Side-chain substitutions in a minibinder against SarZ

The target is the HTH-type transcriptional regulator SarZ.

Target sequence: MNLNDNIIADIRQFNRSYTNILGLLDKHVLNTGYSFTDARVILEIGFLEQCIANNLVENLDIDRSYMSRIITKLSKDGLINKEFSTLDNRTSLIRLTPKGITLFNQLNEKSDEQIVKLLQGLSQKEIKEIHASMLLIQKTLDRLEEL

Starting minibinder: GEALKQAKAQYDQYKAQLIKLLKENNVDIDVDDLIAKIEKKGTSAFRIANTLEQAMYENGIPQISDDALGEIVKVLFDIMFFLGPIKRLQ

Backbone model:
């Protein structure tokens, strides 16, 4: 039975349409002067309460050696600091500096602006429907993290 | 079949567009190698952007404008969208 083929095709088409509508990179990268990957790493550090390098590798699925070079670049640019934990000398925490927090906030504000722009052509009913659908998708997909 | 011919035509069109964009932005990397790496590492927009940026870094290619990078990632996304059916239908 090919139930999976129809579902896969529909999901693939949704992913393509949604990514194109959002402009792929507009909400996280463009107009900051940092690459998509650099911006994504800054956002991840800012969202995590306590961040170590392994969190970034696992959460973003970026090669360990490439992640190390990104972290070094962001530290050299003054956006992050690495601090050794007093509980474990082998673990370093990664935190945003005040300059890094400014960039983090700028990236989030651009993300919000893109979402507002996307929704401007929709009725209040359509916005509520999209919102509820996205929450359902998110809830369902969160179960995959428990498996 | 006709579906396969259409997917190949779109793939070829977007690949030609990619080659032009890369040349215009002085991104001197092997297109076939890049596509193969994306196929291996994953075809989501995030993974495509990461793979491209890592390949540029590894080849000593300086950062390009945000607009050019976004356009290249978008074309790569379309290439991979049509490559999937080509491989499934062959």
């Amino acid at each position: 039975m090919n139930l999976n083929d129809n579902i896969i095709a529909d999901i693939r088409q949704f992913n393509r349409s949604y990514t194109n509508i959002l402009g792929l990179l507009d909400k996280h990268v463009l107009n900051t002067g940092y690459s998509f990957t650099d911006a994504r790493v800054i956002l991840e550090i800012g969202f995590l309460e306590q961040c170590i390098a392994n969190n970034l590798v696992e959460n973003l699925d970026i090669d360990r050696s490439y992640m190390s070079r990104i972290i070094t670049k962001l530290s050299k640019d003054g956006l992050i600091n690495k601090e050794f934990s007093t509980l474990d000398n082998r673990t370093s925490l990664i935190r945003l500096t005040p300059k890094g927090i400014t960039l983090f906030n700028q990236l989030n504000e651009k993300s919000d602006e893109q979402i507002v722009k996307l929704l401007q052509g929709l009725s209040q009913k359509e916005i509520k429907e999209i919102h509820a659908s996205m929450l359902l998708i998110q809830k369902t997909l969160d179960r995959l993290e428990e498996l | 079949g006709e579906a396969l011919k259409q997917a190949k035509a779109q793939y070829d069109q977007y690949k030609a567009q990619l080659i032009k964009l890369l040349k215009e932005n002085n991104v001197d990397i092997d297109v076939d190698d890049l596509i193969a790496k994306i196929e291996k590492k994953g075809t989501s927009a995030f993974r495509i952007a990461n793979t491209l940026e890592q390949a540029m870094y590894e080849n000593g290619i300086p950062q390009i404008s945000d607009d050019a990078l976004g356009e290249i990632v978008k074309v790569l996304f379309d290439i991979m969208f049509f490559l999937g059916p080509i491989k499934r239908l062959q």

All structures and binding changes here come from a computer model's assessment of each variant's interface, not from measurement.

1. The first mutant carries Y57L in helix 3 of the binder, where Tyr57 rests against the target's Tyr66 and Arg69 and hydrogen bonds to that arginine. Predicted affinity is essentially unchanged, so the starting design remains the running best. Leucine keeps both packing partners but gives up the hydrogen bond, which suggests that this bond contributes little.

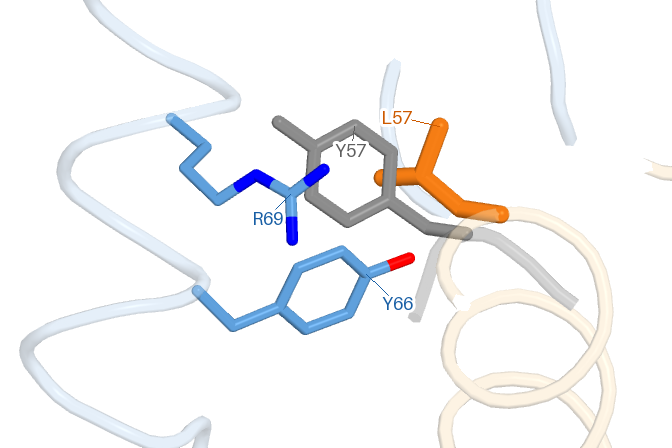
Y57L beside target Tyr66 and Arg69, with the old side chain in gray, the new one in orange and target residues in blue. Only one of the repeated predictions is pictured each time, with dashes for its possible hydrogen bonds; only those that persist from model to model count as bonds in the text.

2. Phe46, also in helix 3, lies against the target's Phe36, Arg40 and Leu60, and F46D exchanges its ring for a short acidic group. The mutant comes out ahead in the prediction and becomes the running best. Asp46 touches only Phe36, while binder Glu53 gains a hydrogen bond to target Ser35. A negative charge may suit the neighborhood of Arg40 better than a hydrophobic ring does, although this model shows no salt bridge between them.

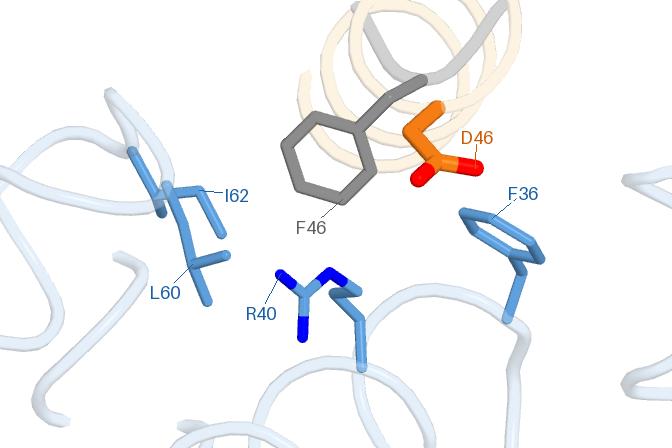
F46D with target Phe36, Arg40, Leu60 and Ile62.

3. In binder helix 4, Asp78 forms a salt bridge with target Arg16. D78E lengthens the side chain by one carbon. Computed binding holds steady, and the running best keeps its aspartate. Glutamate makes the same salt bridge, probably because the flexible arginine can meet an acid of either length.

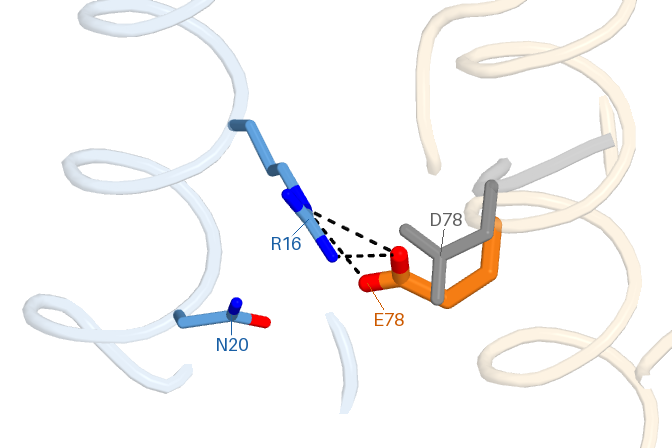
D78E near target Arg16 and Asn20.

4. G84W puts the largest side chain at a helix 4 position where glycine has no consistent contact with the target. Predicted affinity stays about level, and the substitution is set aside. Trp84 reaches target Ile8 and Arg12, and binder Asp46 and Lys74 pick up contacts with target Arg40 and Leu25, respectively. Binder Pro85, however, loses touch with Arg12, so the gains and the loss may cancel.

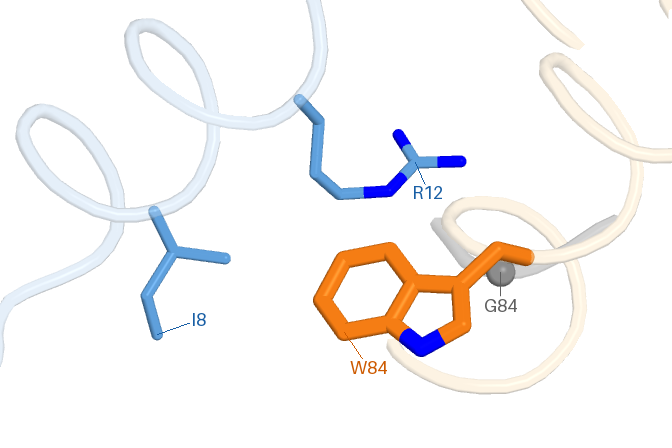
G84W alongside target Ile8 and Arg12.

5. Phe77 in helix 4 sits against the target's Arg16 and Thr19, and F77L trims it to a smaller hydrophobic residue. The prediction shows no real change, leaving the running best as it is. Leu77 only grazes target Arg16, Thr19 and Asn20, and binder Pro85 again parts from target Arg12. Close packing by the ring appears dispensable in this design.

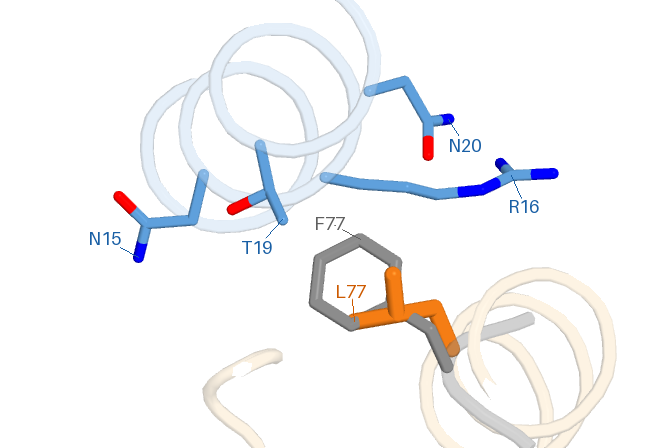
F77L with target Asn15, Arg16, Thr19 and Asn20.

6. Back in helix 3, Gln54 hydrogen bonds to target Asp63 and nestles against both that residue and target Tyr66. Q54R makes it longer and positively charged. Predicted affinity decreases, so glutamine stays. Arg54 forms a salt bridge with Asp63 and still touches Tyr66, and binder Glu58 no longer sits near the like charge of Asp63. These changes look favorable and do not explain the result; perhaps the compact glutamine simply fits the space better.

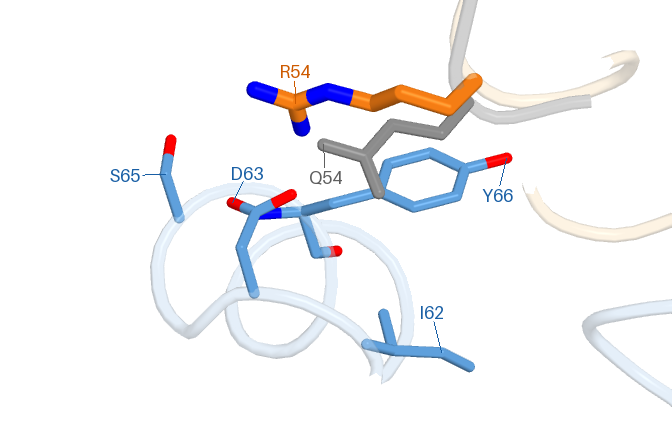
Q54R among target Ile62, Asp63, Ser65 and Tyr66.

7. F77Q replaces the helix 4 ring that leans on target Arg16 and Thr19 with a neutral, polar side chain. Computed binding is much the same, and Phe77 is retained. Gln77 makes only faint contact with target Thr19 and Asn20. Together with the leucine mutant, this suggests that the position accepts uncharged residues of quite different character.

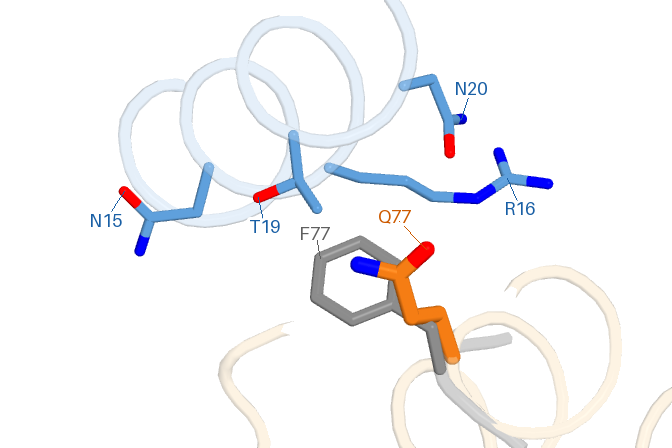
F77Q with target Asn15, Arg16, Thr19 and Asn20.

8. Pro85 in helix 4 touches target Arg12, and P85E turns it into an acidic residue. Predicted affinity rises, and the substitution joins F46D in the running best. Glu85 still lies along Arg12 and now forms a salt bridge with it. Binder Phe77 also gains target Leu24 as a neighbor, and binder Arg88 gains target Ala9. The charge pair is a likely cause, though removing a proline, which fits poorly within helices, could help as well.

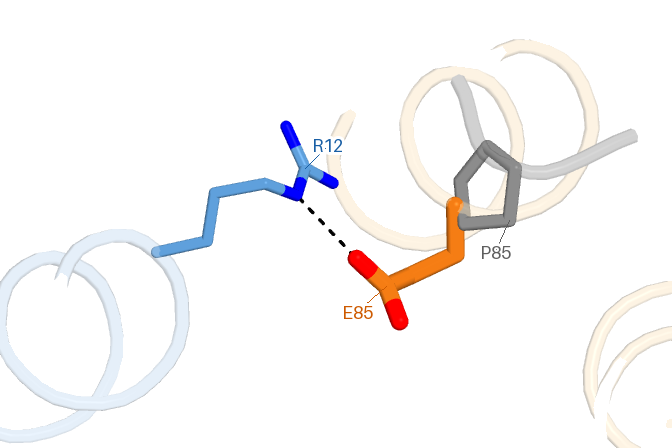
P85E next to target Arg12.

9. In the model of the running best, Asp46 of helix 3 contacts target Phe36 and now also forms a salt bridge with target Arg40. D46I substitutes a branched hydrophobic residue. This mutant comes out behind in the prediction and is dropped. Ile46 touches both target residues but cannot pair with the charge. Binder Lys41 loses its hydrogen bond to the backbone of target Asp61, and binder Gln54 its packing against target Asp63. Since aspartate outperforms both phenylalanine and isoleucine, its charge probably matters more here than hydrophobic surface.

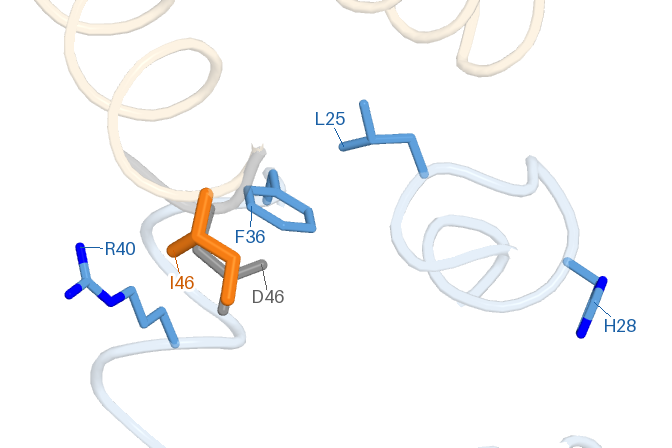
D46I with target Leu25, His28, Phe36 and Arg40.

10. Gln63 lies in the binder loop between helices 3 and 4, against target Ser35. Q63E keeps nearly the same shape while adding a negative charge. The substitution is predicted to weaken binding and is not carried forward. Glu63 makes a salt bridge with target Lys73, but it also comes close to target Asp38. Repulsion between the acids plausibly outweighs the new pairing.

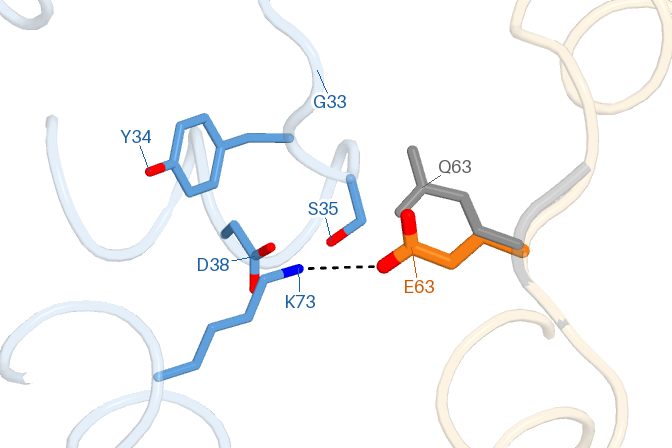
Q63E near target Gly33, Tyr34, Ser35, Asp38 and Lys73.

11. F77E places an acid in helix 4 where Phe77 currently meets the target's Arg16, Thr19 and Leu24. Computed binding goes down, so the running best is unchanged. Glu77 keeps only Thr19 and forms no salt bridge with Arg16. Binder Ala45 and Lys74 both lose Leu24, and binder Phe82 loses Arg16. Leucine and glutamine are tolerated, albeit in an earlier running best, so the trouble is probably an unpaired charge beside a hydrophobic patch more than the missing ring.

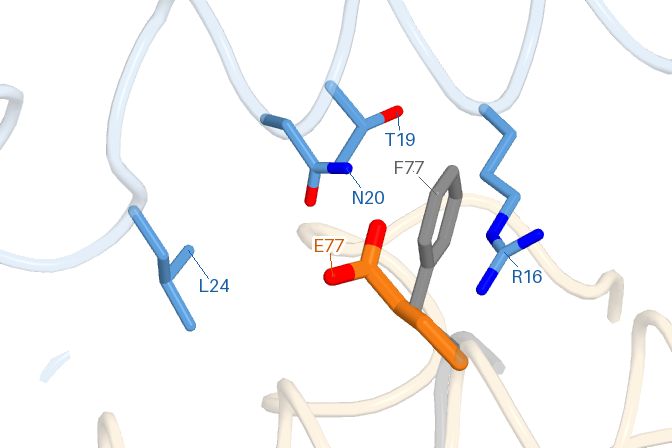
F77E with target Arg16, Thr19, Asn20 and Leu24.

12. Near the end of helix 4, Arg88 forms a salt bridge with target Asp5 and touches target Ile8 and Ala9, while sitting near the positive charge of target Arg12. R88I makes it shorter and neutral. Predicted affinity hardly moves, and arginine stays. Ile88 contacts only Arg12. Losing an attraction and a repulsion together may leave the balance where it was.

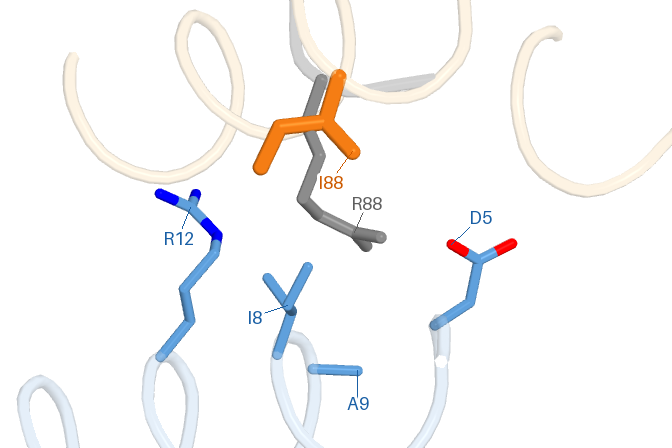
R88I beside target Asp5, Ile8, Ala9 and Arg12.

13. Asn50 in helix 3 hydrogen bonds to target Thr37, and N50I swaps it for a nonpolar residue of similar size. Predicted affinity increases, making this mutant the running best. Ile50 settles against target Phe36 and Ile62. Nearby, binder Arg47 gains hydrogen bonds to the backbone of target Leu60 and Asp61, as does binder Gln54 to that of target Asp63. The salt bridges from Arg47 to Asp61 and from binder Lys41 to Asp63 disappear. Covering hydrophobic surface, along with the new backbone bonds, seems to be worth more than the polar contacts surrendered.

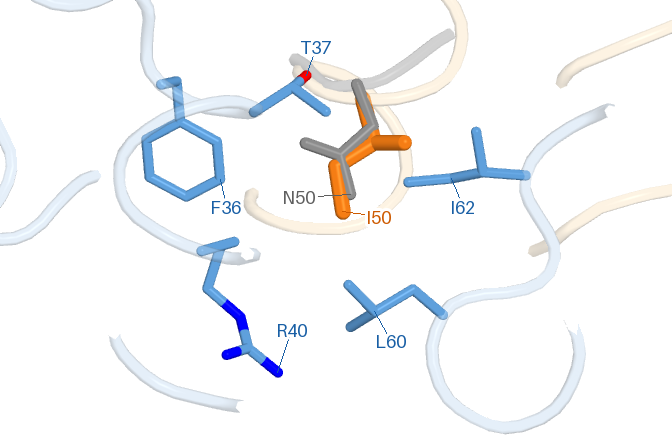
N50I among target Phe36, Thr37, Arg40, Leu60 and Ile62.

14. E85Y brings an aromatic ring to helix 4 in place of Glu85, which both lies against target Arg12 and pairs with its charge. Predicted affinity falls, and glutamate is kept. Tyr85 scarcely reaches Arg12. Binder Arg88 gains contacts with target Asp5 and Ile8, but binder Glu53 and Phe81 lose their packing with target Ser35 and Gln13, respectively. Tyrosine also avoids proline's backbone constraint, so the result suggests that the salt bridge itself is valuable.

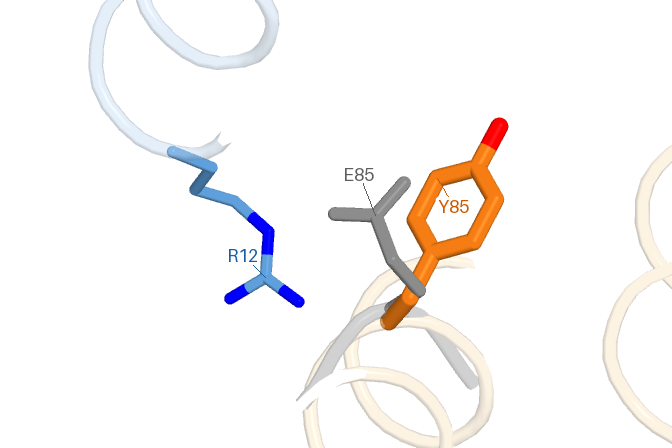
E85Y next to target Arg12.

15. The neighboring Gly84 now just brushes target Arg12, and G84Y gives it a bulky side chain. In the prediction the mutant comes out behind, so glycine remains. Tyr84 rests on Arg12, but binder Glu53, Phe81 and Arg88 lose their packing with target Ser35, Gln13 and Ala9, respectively. With tryptophan making no difference in an earlier running best, large rings here seem to buy local contact at the expense of the fit elsewhere.

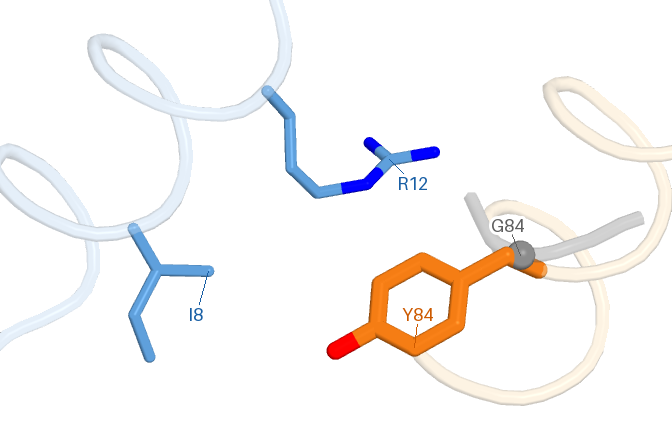
G84Y alongside target Ile8 and Arg12.

16. Glu53 in helix 3 lies against target Ser35 and Phe36, hydrogen bonding to the backbone of target Phe36 and Thr37 and to the Thr37 side chain. E53M replaces its carboxylate with a nonpolar end. Computed binding goes down sharply, and the running best stands. Met53 touches target Thr37 and Tyr66 but makes none of those bonds, and binder Ile50 loses Phe36. New salt bridges from binder Asp46 and Arg47 to target Arg40 and Asp61 do not compensate. The glutamate probably anchors the binder by capping the start of a target helix, where exposed backbone amides need an acceptor.

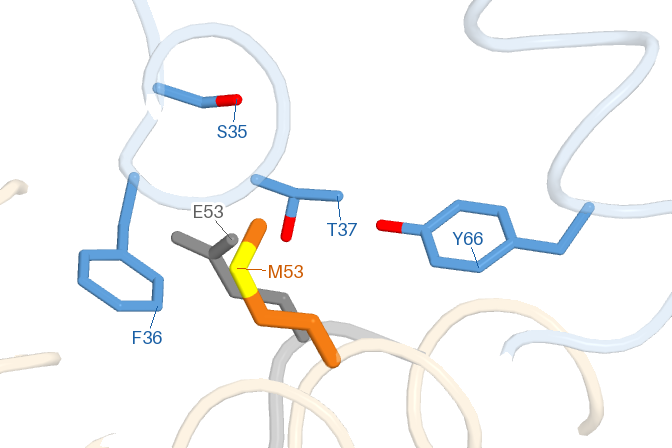
E53M with target Ser35, Phe36, Thr37 and Tyr66.

The best design overall combines F46D, N50I and P85E, and it comes out far ahead of the starting minibinder in the prediction.

Final sequence: GEALKQAKAQYDQYKAQLIKLLKENNVDIDVDDLIAKIEKKGTSADRIAITLEQAMYENGIPQISDDALGEIVKVLFDIMFFLGEIKRLQ

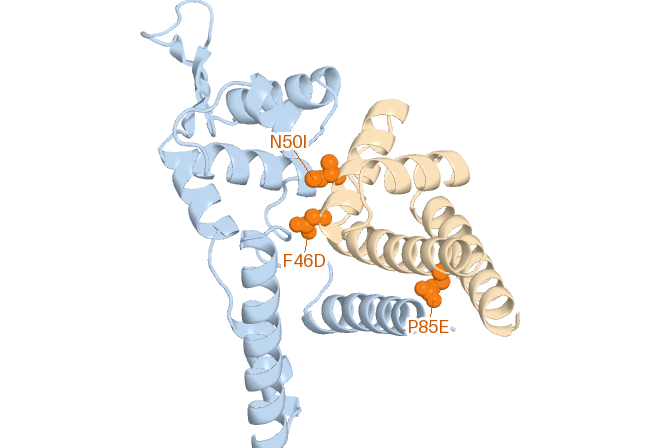
The whole final complex, with the target in pale blue, the binder in pale orange and the side chains changed by F46D, N50I and P85E as orange spheres.

Against SarZ, the predictions favor a binder that uses helix 3 to grip the region around target Phe36 and Thr37. The clearest requirement is Glu53, whose carboxylate bonds to the target backbone. Beside it, binder position 50 does best with a hydrophobic residue against target Phe36 and Ile62, position 46 with an acid near target Arg40, and position 54 with glutamine in preference to arginine.

Along helix 4, the predictions favor glutamate at position 85, facing target Arg12. Either acid serves at position 78, opposite target Arg16. Elsewhere the binder has some latitude: position 57 accepts leucine, position 77 leucine or glutamine, and position 88 isoleucine, all with little change in predicted affinity.

The models argue against replacing the binder's acids at 46, 53 or 85 with hydrophobic or aromatic residues, and they show no benefit from a large ring at 84. They also disfavor acids at 63, close to target Asp38, and at 77, beside target Leu24. An added negative charge is expected to help where it faces a positive partner without also meeting another acid or disturbing a hydrophobic patch.